Client: The target is a DUF4839 domain-containing protein from Streptomyces: MITAQNSPEFAALLKAAPCGEANVNFATEHEGQTVAFDGSIRHMAAHADDQTRYDFLLGPGDKGPQTTDGPNFKYEDVNTGNLHLTGKEVPATIAVGDEFRFIAEVIEFNTAQCLFRLAPVSTETR

My starting antibody Fv, numbered sequentially along each chain, is: VH: DVQLQQSGAELVRPGASVKLSCKASGYTFELFAIHWVKQTPVHGLEWIGAIFPAYGYDAYSQKFKGKATKTADKSSSTAYMELRSLTSEDSAVYYCTINHVLKEELEYWGQGTLVTVSS VL: DIVMTQSPKSMSMSVGERVTLSCKASENVYKAVSWYQQKPEQSPKLLIYGASNRKTGVPDRFTGSGSATDFTLTLSSVQAEDLADYYCGQYYLGKATFGAGTKLELK

Predicted complex (target, then binder):
């Protein structure tokens, strides 16, 4: 599991611009590996017409939609079960600005939209 | 319904500047990237540049650096592009186009603004 | 800038024929390619995004394929309403360029 504490490369990525070759290189080199980071939900949208599944835009740091540092991480086509919410006092609802420790699998960097695609493994309350 | 309304046609003299606008409605402005595209019969579609409000990022085509300046105003949901030091080669149709940062298929084009530079 | 070389420049077709348009990128653009249709006096319309994903409402006779540097748009059976100019565009890492276009005409 890759974290900012054990990977200088990942620590640097979390502070870098959201759109660049560093994102491409990290995603290519670490495809299928698990990352963990403290972050927040920047945006949510229903996936297609299905109100039970969402696309999430996540970002590193605790400032929610106001931070502009680091990658724009995307979960695609997930429901609340896919997040595997754990920890003390798991919230009844998920909203923009909510802060968690995200544990996720590296899928790819979408070079068309500059989105770092992840798959959720677990989502821990902090 | 998403709508992009571009400003009206411009007839301008060489050496002048023009500021084009693109007003968006029917969606959340900051969730879309905003692009400007030039079209002429000779060169077809040419990308000028983009603003990604959600990312705090922008980019220009190398060809249009120094010619074009783009800005966005979130409060009015309006994007602007200024073209300076106009020549006859700047005569074209200029499109604004937007695409959603999360839903890749959501892309919309404005109706275009004709700019004619005549001496 | 990444150059998109589009071919052919024009093509004359009969209704019902299969058409393949080509677009080649000067650098690896992964799948950051779109295809557009433009009819006279209209704005371009998105057909294909991400190299191979059809926009909702686009007929399934339109198929996009390719990755890295070589991309194609295939029309399995051309209809009269498909006669237009077609453009590919790449948008790797937030910067875009377009091919010069292909005019599809009725024979």
């Amino acid at each position: 599991m890759i974290t900012a504490q054990n990977s200088p490369e990942f620590a640097a990525l979390l502070k870098a611009a959201p759109c660049g070759e560093a994102n491409v290189n990290f995603a290519t080199e670490h495809e299928g590996q698990t990352v963990a980071f403290d972050g927040s939900i920047r945006h949510m949208a229903a996936h297609a017409d299905d109100q039970t599944r969402y696309d999430f835009l996540l970002g590193p740091g605790d400032k929610g939609p106001q931070t502009t540092d680091g990658p724009n991480f995307k979960y695609e086509d997930v429901n609340t079960g896919n997040l595997h919410l754990t920890g003390k006092e798991v919230p009844a609802t998920i909203a923009v600005g909510d802060e968690f420790r995200f544990i996720a699998e590296v899928i790819e960097f979408n070079t068309a939209q500059c989105l770092f695609r992840l798959a959720p493994v677990s989502t821990e309350t902090r | 319904d998403v709508q992009l309304q571009q400003s009206g046609a411009e007839l301008v003299r060489p050496g002048a500047s023009v500021k084009l606008s693109c007003k968006a409605s029917g969606y959340t402005f900051e969730l879309f990237a905003i692009h400007w595209v030039k079209q002429t019969p000779v060169h077809g579609l040419e990308w000028i540049g983009a603003i990604f409000p959600a990312y705090g990022y922008d980019a220009y085509s190398q060809k249009f650096k120094g010619k074009a300046t783009k800005t966005a105003d979130k409060s009015s949901s309006t994007a602007y592009m200024e073209l300076r030091s106009l020549t006859s080669e700047d005569s074209a149709v200029y499109y604004c186009t937007i695409n959603h940062v999360l839903k890749e298929e959501l892309e919309y084009w404005g109706q275009g603004t004709l700019v004619t530079v005549s001496s | 800038d990444i150059v998109m070389t589009q071919s052919p420049k024009s093509m004359s077709m009969s209704v019902g024929e299969r058409v393949t348009l080509s677009c080649k990128a000067s650098e690896n653009v992964y799948k950051a390619v779109s295809w557009y249709q433009q009819k006279p006096e209209q704005s371009p319309k998105l057909l294909i995004y991400g190299a191979s994903n059809r926009k909702t409402g686009v007929p399934d006779r339109f198929t996009g394929s390719g990755s890295a540097t070589d991309f194609t748009l295939t029309l399995s059976s051309v209809q009269a309403e498909d006669l237009a100019d077609y453009y590919c565009g790449q948008y790797y890492l937030g910067k875009a360029t377009f091919g010069a276009g292909t005019k599809l005409e009725l024979k």

Consultant: All structures and binding changes here are computed predictions, not measurements.

Client: Quick sanity check on VL G94->M: gain, loss, or wash?

Consultant: A predicted gain, so it becomes the baseline. In CDR-L3, glycine only grazes target C19 and C114, whereas methionine packs against both and target Q113. Its flexible, nonpolar side chain probably fills space that glycine leaves empty. Neighboring VL L93 also trades target V24 for C114.

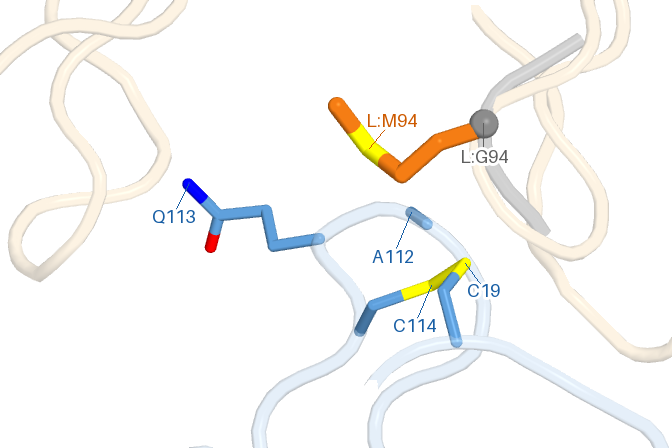
VL G94->M near target C19, Q113 and C114, with the old side chain gray, the new one orange and target residues blue. In every panel, a dashed line is a polar contact in that particular model; the text counts only contacts that most of the models share.

Client: Does predicted binding get worse or better with VL L93->F?

Consultant: Worse, most likely. Leucine sits against target C19, G20, E21, T111 and C114. Phenylalanine keeps the backbone hydrogen bond to T111 and reaches V24 and F109, but gives up C19, E21 and C114. The ring seems to fit this patch less well.

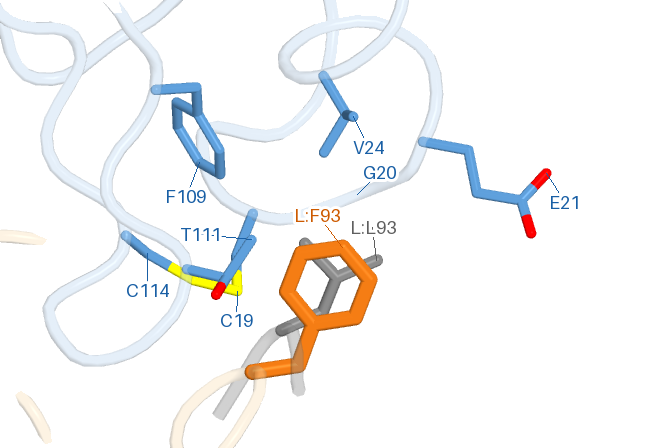
VL L93->F among target C19, G20, E21, V24, F109, T111 and C114.

Client: True or false: VH E104->P strengthens modelled binding.

Consultant: False; predicted binding gets weaker. This CDR-H3 glutamate hydrogen-bonds to target N110 and rests against Q113. Proline keeps only the Q113 contact, and VH K103 loses its bond to the backbone of target A46. Both the missing carboxylate and a stiffer loop may contribute.

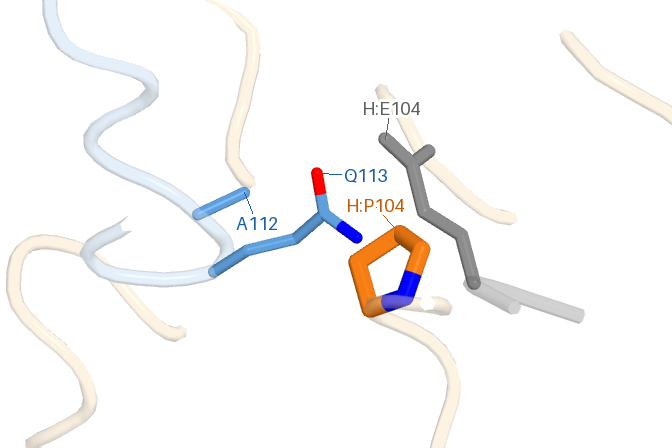
VH E104->P near target A112 and Q113, with the old binder laid onto the new pose.

Client: Is VH L102->I + VL L93->R expected to out-bind the baseline?

Consultant: No, it is predicted to fall far short, with no reliable docking position. In the baseline, VH L102 packs against target D55, L57 and K74, while VL L93 covers the patch around target C19. Altered branching at one leucine or a charge at the other could disturb the fit, but I cannot separate them.

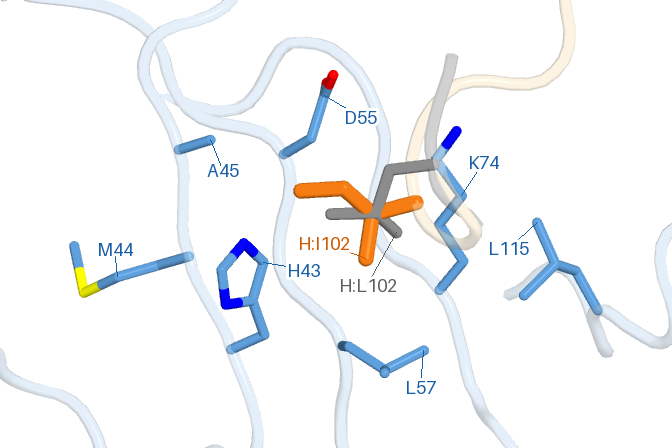
The VH L102->I substitution near target H43, D55, L57 and K74.

Client: What about VH E104->D + VL Y92->L: gain, loss, or wash?

Consultant: A large predicted loss, again without a dependable bound arrangement. Shorter aspartate may not reach target N110, and leucine lacks the hydroxyl that tyrosine can offer to its hydrogen-bond partner, target E21. Either or both could be responsible.

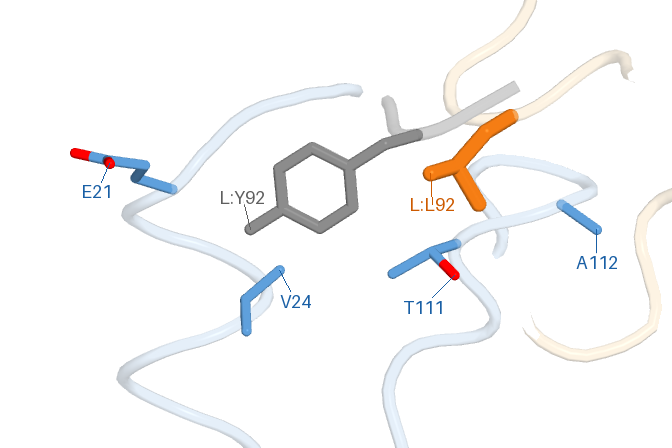
The VL Y92->L substitution near target E21, V24, T111 and A112.

Client: Is computed binding worse or better with VH A54->V + VH E107->F?

Consultant: Better, most likely, and both substitutions join the baseline. The contacts hardly explain it. Valine in CDR-H2 only brushes target T67, and position 107 in CDR-H3 has no consistent target contact with either residue. VH Y55 gains a hydrogen bond to target N72, while VH L102 and K103 lose theirs to target K74 and A46. Neither substitution can take sole credit.

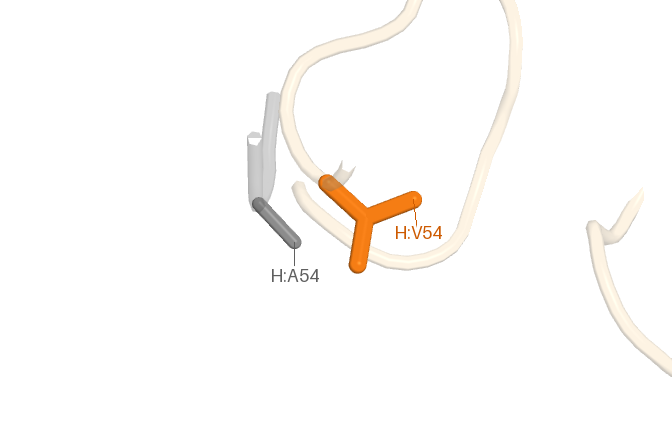
The VH A54->V substitution, with no target residue close enough to be drawn.

Client: True or false: VL Y91->R is expected to strengthen binding.

Consultant: True, predicted binding improves, and this is the new baseline. The CDR-L3 tyrosine leans on target A112, whereas arginine hydrogen-bonds to Q113. VH N99 and the backbone of VH H100 also gain bonds to Q113, and VH L102 recovers its bond to target K74, though VH Y55 loses its bond to N72. A long hydrogen-bond donor seems to help organize both chains around the target glutamine.

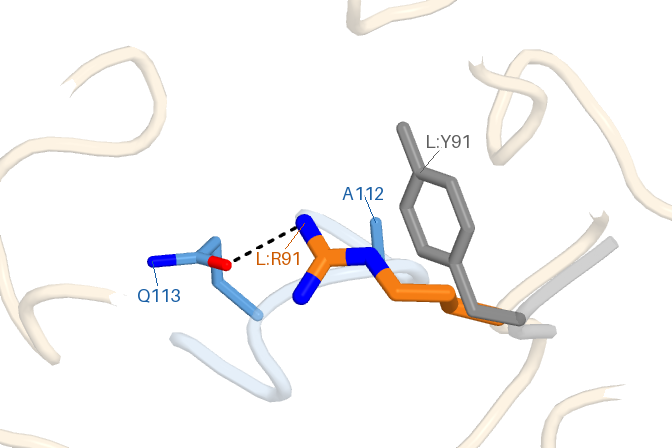
VL Y91->R beside target A112 and Q113.

Client: Can VH Y55->A + VH E105->P beat the baseline?

Consultant: No, the prediction is far worse, and no convincing complex emerges. Alanine removes a CDR-H2 ring that lies against target N72. VH E105 has no regular target contact, but proline there could constrain CDR-H3. This pair alone cannot show which matters.

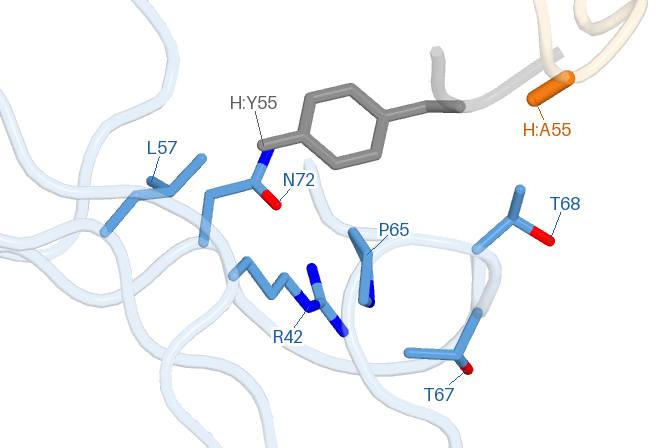
The VH Y55->A substitution near target R42, L57, T68 and N72, with the mutant laid onto the earlier design's pose.

Client: Quick check on VH Y55->A alone: gain, loss, or wash?

Consultant: A predicted wash, so the baseline keeps tyrosine. Alanine only skims target P18, T68 and N72, yet the ring's packing seems dispensable. That points to VH E105->P, alone or in combination, as the trouble in the previous mutant.

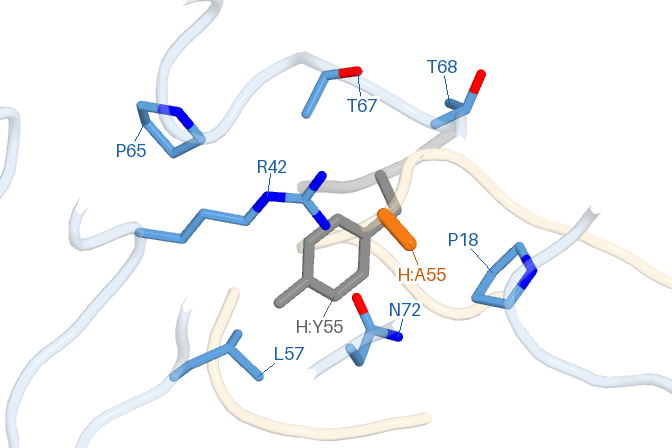
VH Y55->A near target P18, T68 and N72.

Client: Does VH V101->I make predicted binding worse or better?

Consultant: Most likely neither, and valine stays. Both residues hydrogen-bond to target Q113 through the CDR-H3 backbone, which probably explains why a slightly larger side chain matters little.

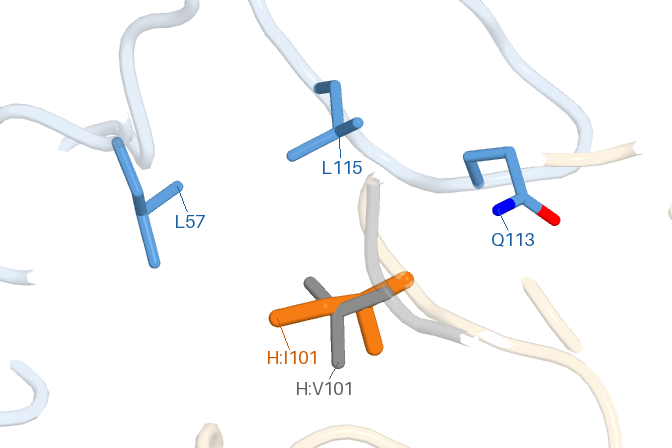
VH V101->I near target L57, Q113 and L115.

Client: True or false: VH V101->I + VL A32->L strengthens computed binding.

Consultant: False; predicted binding gets much weaker. Leucine in CDR-L1 still touches target T111 and A112, as alanine does, but VH I101 loses the Q113 bond. VH K103 also lets go of the backbone of target A46 and H47, and VL Y30 leaves target V24. Since isoleucine alone is tolerated, I suspect the bulkier leucine.

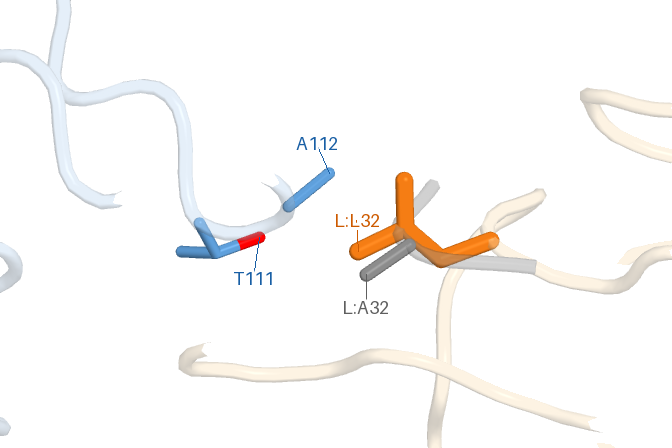
The VL A32->L substitution beside target T111 and A112.

Client: Is VL A32->L by itself expected to out-bind the baseline?

Consultant: No, it falls far short in the prediction, so this substitution is damaging by itself. Leucine retains target T111 but loses A112, and the bonds from VH N99 to target Q113 and VH K103 to target H47 disappear. Alanine probably allows a close approach that leucine obstructs.

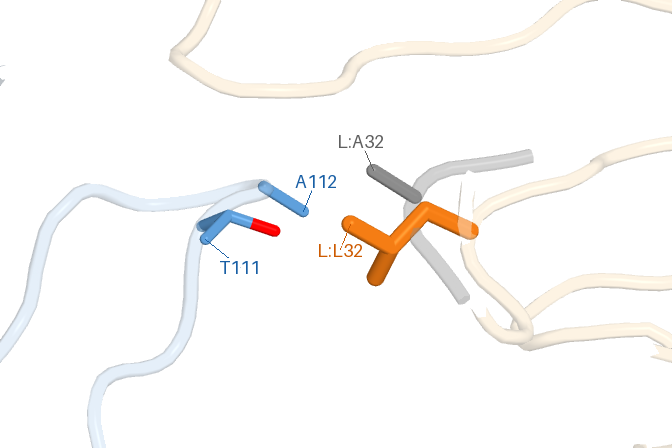
VL A32->L next to target T111 and A112.

Client: Gain, loss, or wash for VH A33->S + VH E105->P?

Consultant: A large predicted loss. Position 33 in CDR-H1 makes no lasting target contact before or after. Proline now touches target Q113, but VH N99 and H100 lose their bonds to it, and VH L102 stops packing against target K74. Proline may distort CDR-H3, consistent with its earlier pairing, although serine's share is unknown.

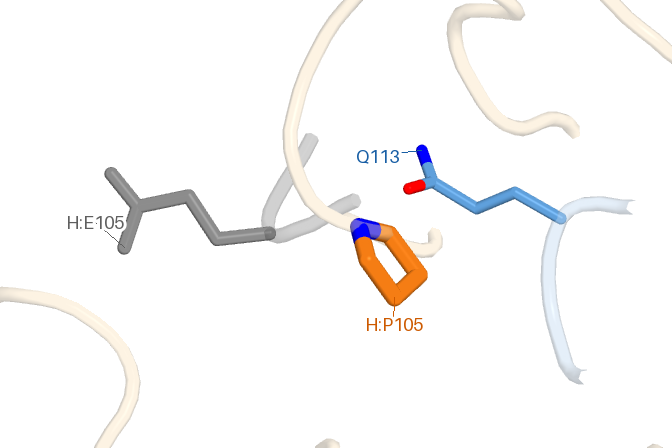
The VH E105->P substitution beside target Q113.

Client: Can you tell me whether VH E30->D is predicted to bind worse or better?

Consultant: Most likely neither, so the baseline stands. Neither acidic side chain engages the target steadily from this CDR-H1 position, and shortening it while keeping the charge appears to matter little.

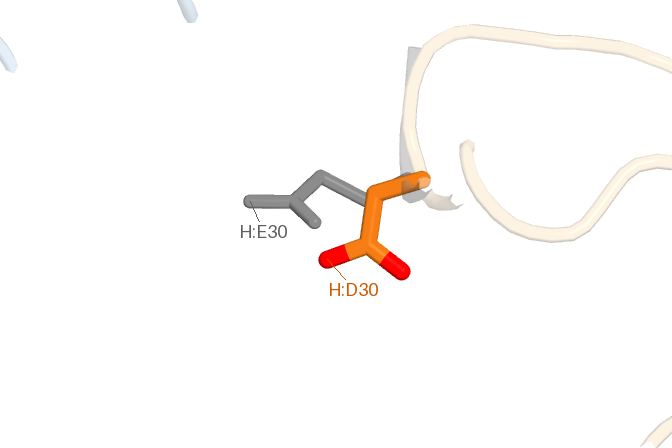
VH E30->D, with no target residue near enough to be drawn.

Client: True or false: VH L102->G strengthens modelled binding.

Consultant: False; binding is expected to weaken. Glycine preserves the backbone bond to target K74 but has no side chain to pack against L57 and K74. VH K103 also loses its bond to target H47. Leucine's nonpolar contact, plausibly with the lysine's hydrocarbon stretch as well as L57, seems valuable.

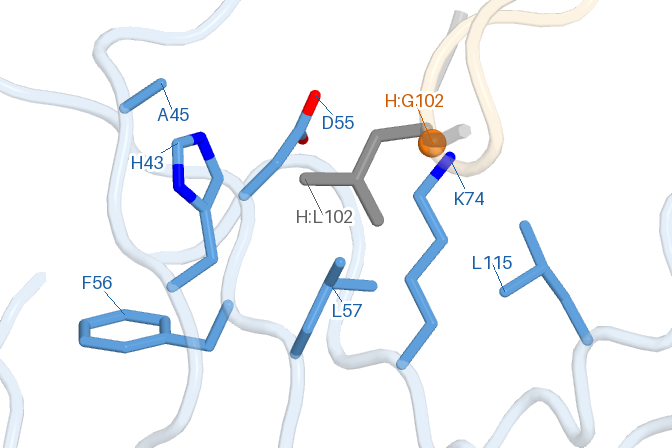
VH L102->G near target H43, D55, L57 and K74.

Client: Can VL L93->Y outdo the baseline?

Consultant: No, it is predicted to bind far more weakly. Tyrosine keeps the T111 backbone bond on the target and adds hydrogen bonds to the backbone of G20 and E21. However, it loses packing on E21, and both VH N99 and VL R91 lose their bonds to target Q113. As with phenylalanine, an aromatic ring seems a poor fit, and new local bonds do not compensate.

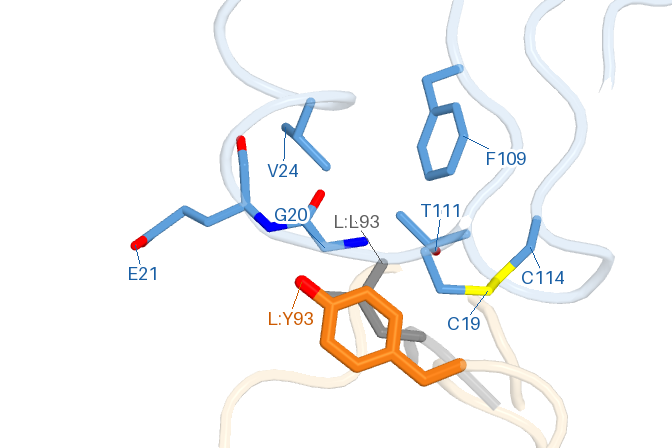
VL L93->Y among target C19, G20, E21, T111 and C114.

Client: Sanity check on VH L102->T: gain, loss, or wash?

Consultant: A large predicted loss. Threonine keeps its contact with target L57 and the backbone bond to K74, but no longer packs on K74, and VH K103 loses target H47. The contacts do not explain why it fares worse than glycine. Branching next to the backbone may be unwelcome, which would also fit the earlier mutant containing isoleucine here.

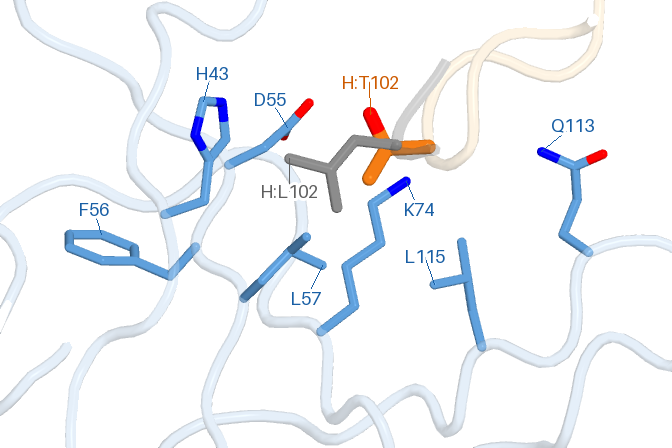
VH L102->T near target H43, D55, L57 and K74.

Client: Which design comes out best overall?

Consultant: The one carrying VH A54->V + VH E107->F + VL Y91->R + VL G94->M. It is predicted to bind far better than the starting Fv, with a confidently modelled interface. Its sequence is: VH: DVQLQQSGAELVRPGASVKLSCKASGYTFELFAIHWVKQTPVHGLEWIGAIFPVYGYDAYSQKFKGKATKTADKSSSTAYMELRSLTSEDSAVYYCTINHVLKEELFYWGQGTLVTVSS VL: DIVMTQSPKSMSMSVGERVTLSCKASENVYKAVSWYQQKPEQSPKLLIYGASNRKTGVPDRFTGSGSATDFTLTLSSVQAEDLADYYCGQRYLMKATFGAGTKLELK

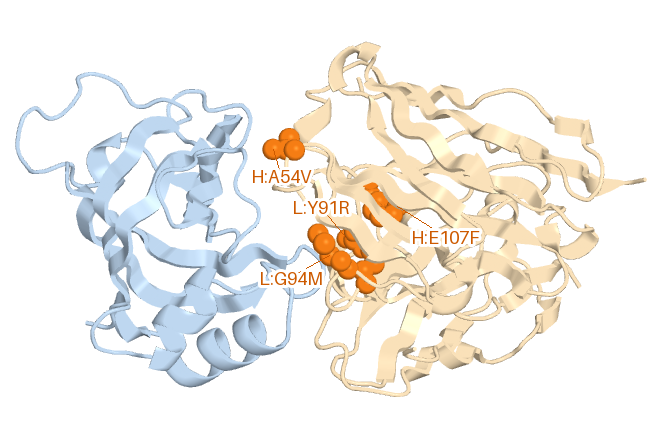
The whole final complex, with the target pale blue, the binder pale orange and side chains that differ from the start as orange spheres.

Client: What does this target want from a binder?

Consultant: The predictions favor hydrogen bonds converging on target Q113, from arginine at VL 91, asparagine at VH 99 and the backbone of VH 100 and 101. Around target C19 and C114, they favor nonpolar, nonaromatic side chains: leucine at VL 93 and methionine at VL 94. They also favor a small alanine at VL 32 against target T111 and A112, leucine at VH 102 against target L57 and K74, and glutamate at VH 104 reaching target N110.

VL Y92 bonding to target E21 and VH K103 bonding to the A46 and H47 backbone look worth keeping, though neither is changed alone. VH V54 and F107 are supported only as a pair, while VH 30, 55 and 101 tolerate the single substitutions tried.

The predictions argue against aromatic rings at VL 93, extra bulk at VL 32, glycine or threonine at VH 102, and proline at VH 104 and probably VH 105.